Editing a nanobody against a DUF2203 domain-containing protein

A loop leucine, flanked by a glycine and an aspartate, is the landmark of this mostly helical site on the target, a DUF2203 domain-containing protein from an Elusimicrobiota bacterium. All structures and effects on binding here are a model's educated guesses, not measurements.

Target: MRYFSVKEAEALIGDLEEIFARARALRDQAEKKAQNVRALEEADTDPASAALERGQLMFLANGINECLGQVAALGAVPKGLDPALVDFPHRLDGREVYLCWSAGEKNISHYHGIEEGFGGRTPLPKKKAAS

Starting nanobody: QVQLQESGGGLVQAGGSLRLSCAASGSISDIVLAGWYRQAPGKQREFVAISLERLIIYAGSVKGRFTISRDNAKNTVYLQMNSLEPEDTAVYYCNVFLDADSYWGQGTQVTVSA

This is the structural model for those sequences.
């Protein structure tokens, strides 16, 4: 497991914003396509079109999985798309925590314990933490 | 390290039901993306169902008969299979993304007799 300093994690924000923008666009396309597939299946009048739409839906789902893999390849831990959340392994005063980032945040300013998640996050100490 | 334990497969008559489970142990985070896939003899592995947050997607061949669900407290993914048909006979695999990696189960045989 790679541990990040605050600066190392902040250096990845640009890449993360791009990856999550693509992942959310794919998710939105998949939701719309799923609605179309449901309508075609309910009508039961065009099975060839329904089959084609299902294939496209699988391709979109695979694309979302690839985006999660790209975040993981950076050493970060993707936690969700809505909201888009990432944790970075970090050591704070000798203990393991996660630096916490949500898409749209300009910097890394919070952390949480291994068991607490985004909702339990705490502001980082004001002085620069050693990493 | 993450380990997946699949269960719930077996032999069932057409029209019957089975519930597959895929439990992740040794993980430090919740499952982000979960899915079920299946492979019949001599065929390519095909998508069955995917769950990502509120987004749930089914293959058309199983929609209305199969339901994917999850219990985050147990880090377990389920596939409820109703109104089974002989064409559903396959090895079923769960796939989960958690702890920054993708994991596959060993596969569970489901056999539906006429």

Numbering is sequential along each chain. Each design edits the parent, the best nanobody so far. The first parent has no reliably predicted position on the target.

Design 1. What does E53→R, a charge reversal in the binder's CDR2 loop, do? Prediction: It is expected to hurt. Neither version docks convincingly, so no contact explains the drop.

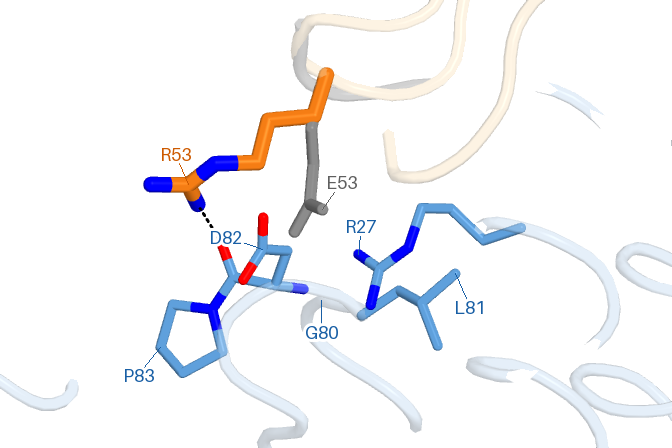
E53→R near target R27, L81 and D82, with the old side chain gray, the new one orange and target residues blue. Throughout, dashed lines are the polar contacts of just the one model drawn; the description keeps to bonds found in a majority of the models.

Design 2. How does F97→N in CDR3 fare? Prediction: It scores below the parent. A hydrophobic ring gives way to a small polar amide, and the placement remains uncertain.

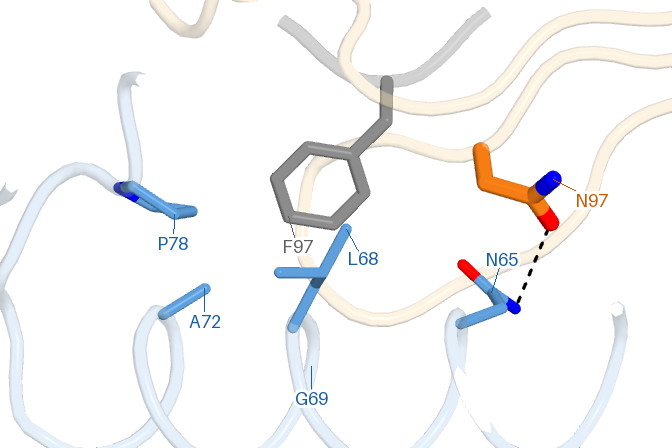
F97→N near target L68, G69 and P78.

Design 3. What about L52→Y in CDR2? Prediction: It ranks lower. Tyrosine adds bulk and a hydroxyl, but without a dependable pose neither can be blamed.

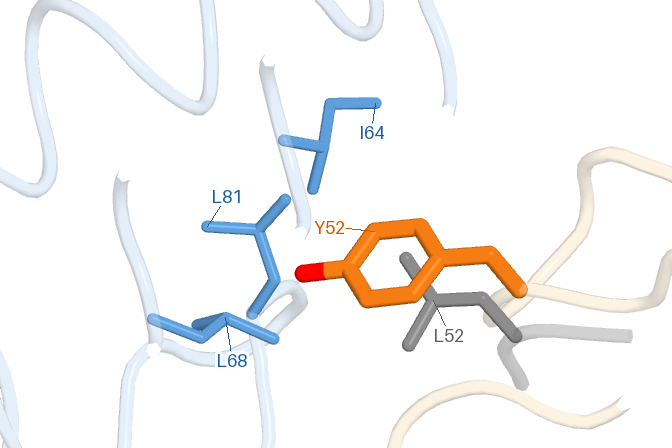
L52→Y near target I64, L68 and L81.

Design 4. What if E53→I makes this CDR2 position hydrophobic? Prediction: The nanobody is less likely to bind, by the model. Removing the charge brings no settled interface.

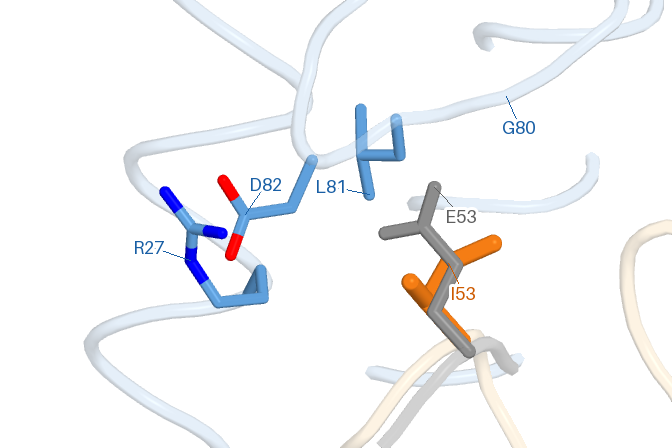
E53→I near target R27, L81 and D82.

Design 5. Does I57→L in CDR2 matter? Prediction: It scores about level with the parent. The side chains are similarly sized and oily, and neither design finds a clear position.

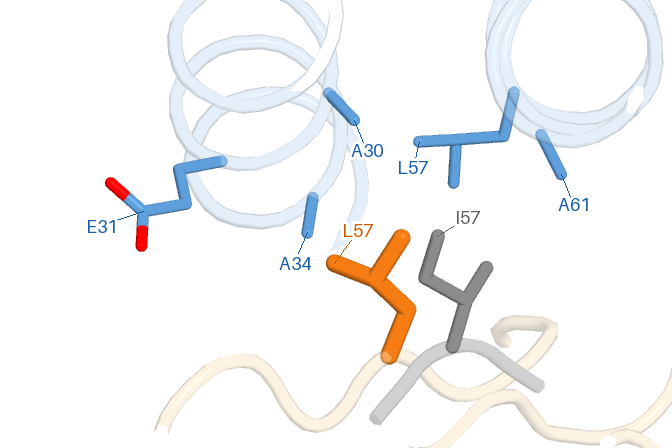
Binder I57→L near target A30, E31 and A34.

Design 6. How does F97→S compare? Prediction: It is expected to hurt. The docking stays unresolved, though serine, like asparagine, may lack the ring's broad nonpolar surface.

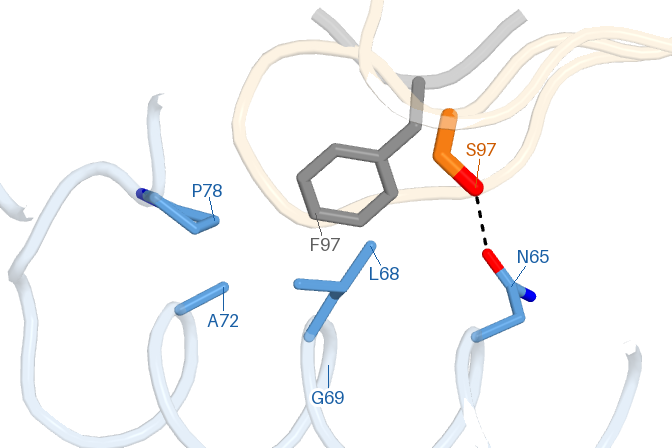
F97→S near target L68, G69 and P78.

Design 7. What comes of E53→H? Prediction: It ranks lower. A mostly neutral ring replaces the acid, with no trustworthy contacts to interpret.

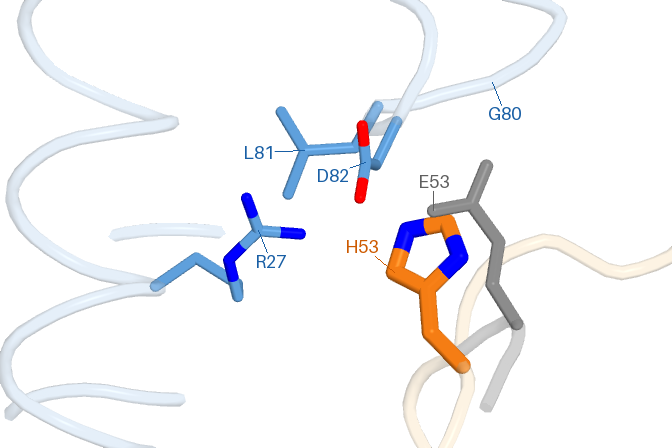
E53→H near target R27, L81 and D82.

Design 8. And E53→D? Prediction: It scores far above the parent and is carried forward. A credible pose appears, with binder D53 resting against target D82 and hydrogen bonding to the backbone of L81 and D82. Aspartate is one carbon shorter than glutamate, which probably places its carboxylate where the loop's backbone NH groups can reach it.

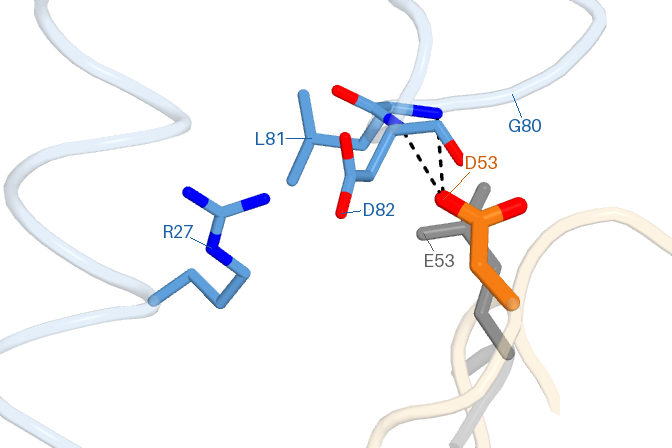
E53→D near target G80, L81 and D82.

Design 9. What does N95→T do in CDR3? Prediction: Binding becomes less likely, by the model. Binder N95 hydrogen bonds to target N65, whereas threonine, perhaps too short, finds no lasting partner. Binder Y37 gains a hydrogen bond to target N62, but binder F47 and I57 lose their packing on A61 and A30, respectively.

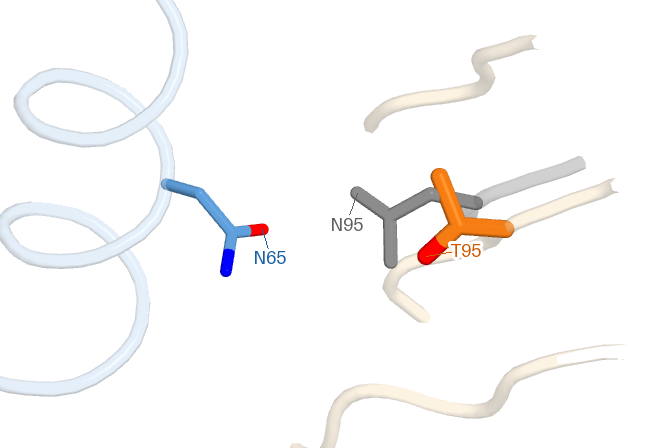
N95→T near target N65.

Design 10. How does I57→Y fare? Prediction: It ranks far lower. Binder I57 lies against A30 and A34 on a target helix, and with tyrosine the model can no longer place the nanobody reliably. A close fit against small alanines may leave little room for a ring.

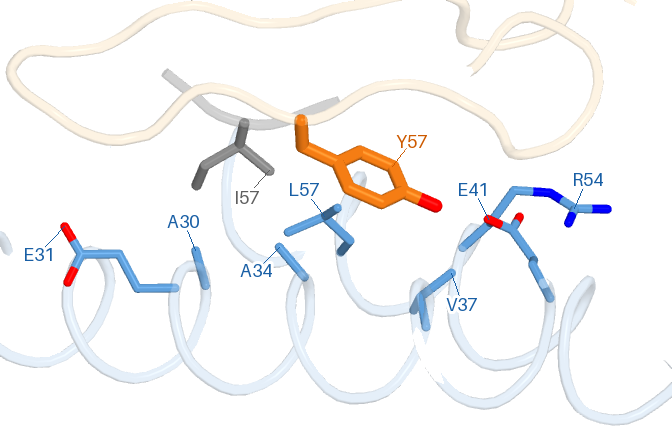
Binder I57→Y near target A30, E31 and A34.

Design 11. What happens with L33→Q in CDR1? Prediction: It is expected to hurt badly. The parent's leucine nestles against target N65 and L68, while the glutamine design has no dependable pose. Burying a polar amide beside L68 is probably costly.

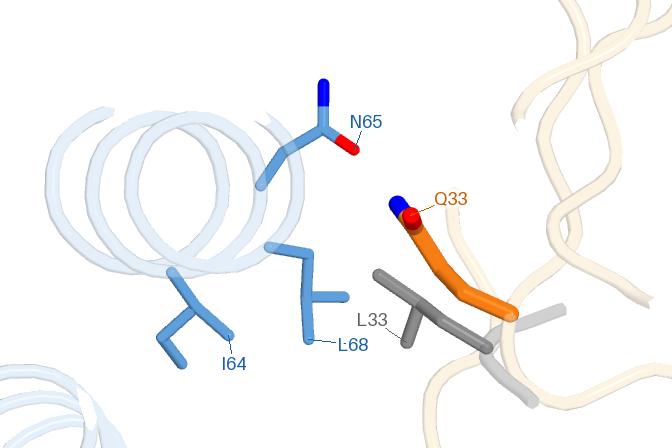
L33→Q near target I64, N65 and L68.

Design 12. What about V32→L + L55→R, in CDR1 and CDR2? Prediction: The pair scores above the parent, and both edits are kept. Binder V32 touches only target K79, whereas the longer leucine also reaches L68, P78 and G80. Binder R55 preserves the old leucine's packing on target R27 and E31 and adds salt bridges to D28, E31 and D82, despite lying near the positive R27. Elsewhere, binder I57 gains contact with E31, while L33 stops packing on N65 and D53 on D82. Fuller packing and charge pairing could both contribute, but neither edit is tested alone.

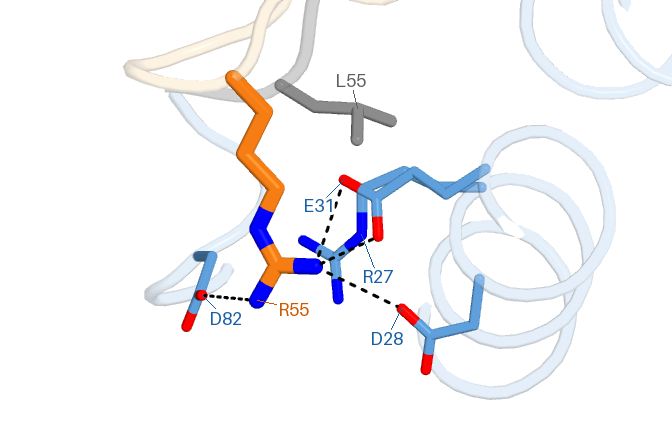
L55→R, one of the two edits, near target R27, D28, E31 and D82.

Design 13. What does L52→I change? Prediction: It ranks higher and becomes the parent. Both side chains sit against target L81, and binder R55 loses its salt bridge to D82, so the contacts do not explain the gain. Branching nearer the backbone might subtly favor the loop's bound shape.

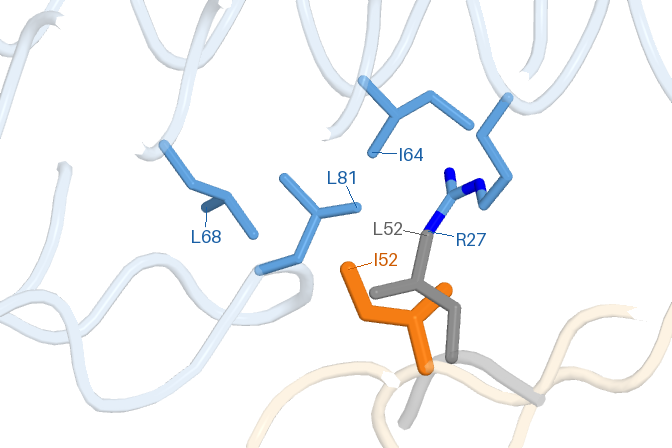
L52→I near target I64, L68 and L81.

Design 14. How does D53→R fare on this parent? Prediction: It is much less likely to bind, by the model. Binder D53 lies against target G80 and L81 and hydrogen bonds to the backbone of L81 and D82, but with arginine the pose becomes uncertain. A long hydrogen bond donor presumably cannot replace a short acceptor, even with the acidic D82 nearby.

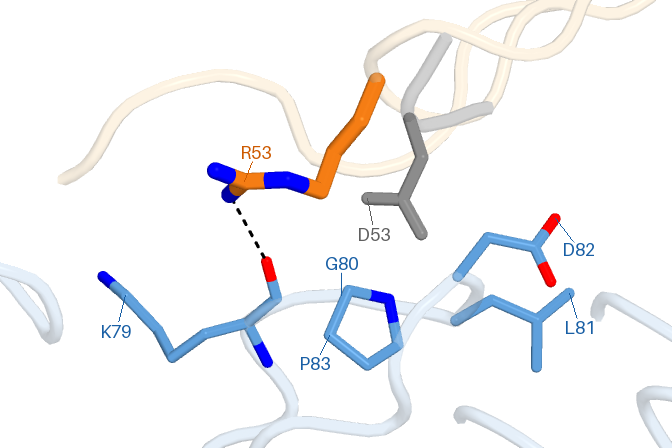
D53→R near target G80, L81 and D82.

Design 15. What is the effect of I56→T in CDR2? Prediction: The ranking is essentially unchanged, and the parent stays. Binder I56 has no consistent target contact, and threonine only grazes E31, suggesting that this position contributes little.

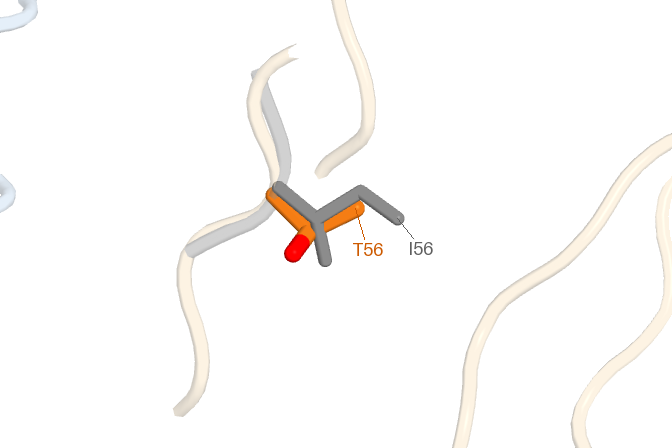
I56→T, with no target residue close enough to draw.

Design 16. What about R55→K? Prediction: It roughly ties with the parent, which keeps its arginine. Lysine retains the packing on target R27 and E31 and the salt bridge to E31. It gives up the bridge to D28 but also avoids the close approach to R27's positive charge, and these changes may cancel.

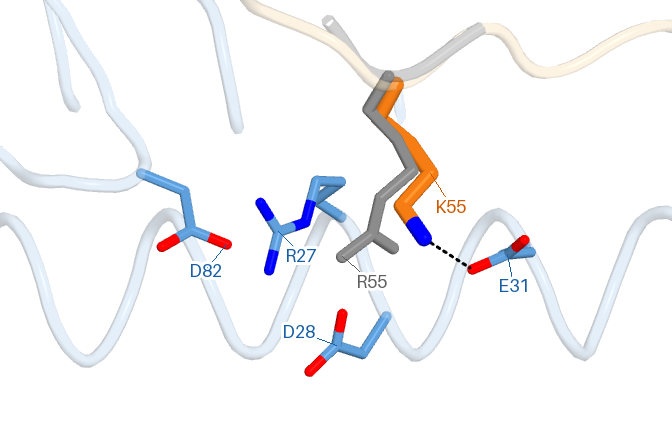
R55→K near target R27, D28 and E31.

Design 17. What does F97→M do? Prediction: It scores far below the parent. Binder F97 spreads across target L68, G69 and P78, whereas methionine reaches only L68. Binder L33 also loses contact with I64, although R55 regains its bridge to D82. Together with the asparagine and serine results, this suggests that the ring's shape matters as well as its hydrophobicity.

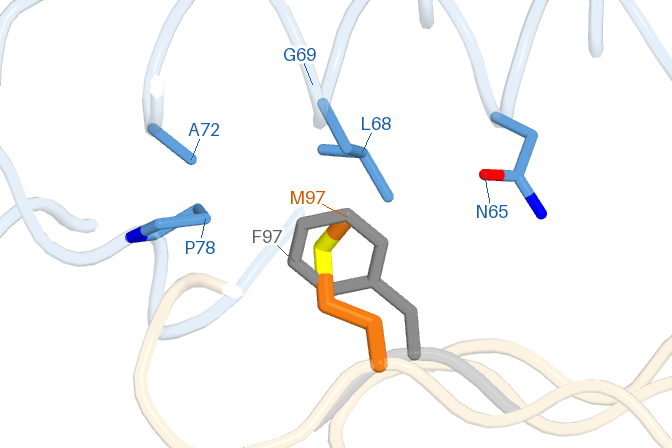
F97→M near target L68, G69 and P78.

The best overall is design 13, carrying V32→L + L52→I + E53→D + L55→R. It ranks far above the start, with moderate confidence in its predicted interface.

Final nanobody: QVQLQESGGGLVQAGGSLRLSCAASGSISDILLAGWYRQAPGKQREFVAISIDRRIIYAGSVKGRFTISRDNAKNTVYLQMNSLEPEDTAVYYCNVFLDADSYWGQGTQVTVSA

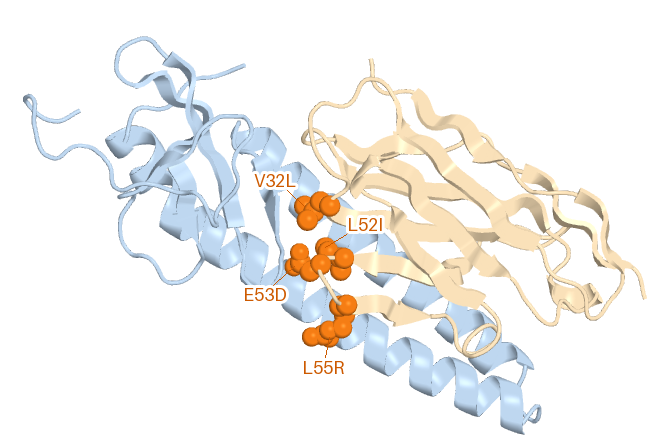
The final complex, with the target pale blue, the binder pale orange and side chains that differ from the start as orange spheres.

What does this target want from a binder? Most clearly, the predictions favor a short acid at binder position 53, hydrogen bonding to the backbone of target L81 and D82. They also favor hydrophobic cover around target L68 and L81: binder F97 across L68, G69 and P78, L33 against I64 and L68, and I52 against L81. Binder I57 suits the helix face at A30, and N95 supplies a polar partner for target N65.

Leucine at binder 32 and a positive residue at 55, facing target E31, are favored as a pair, with arginine and lysine scoring alike. The binder's framework Y37, R45 and F47 pack around target M58, E46 pairs with target R54, and CDR3's S102 hydrogen bonds to N65, though no edit tests these.

The predictions argue against longer or nonacidic residues at binder 53, tyrosine at 52 or 57, glutamine at 33, threonine at 95, and giving up the ring at 97.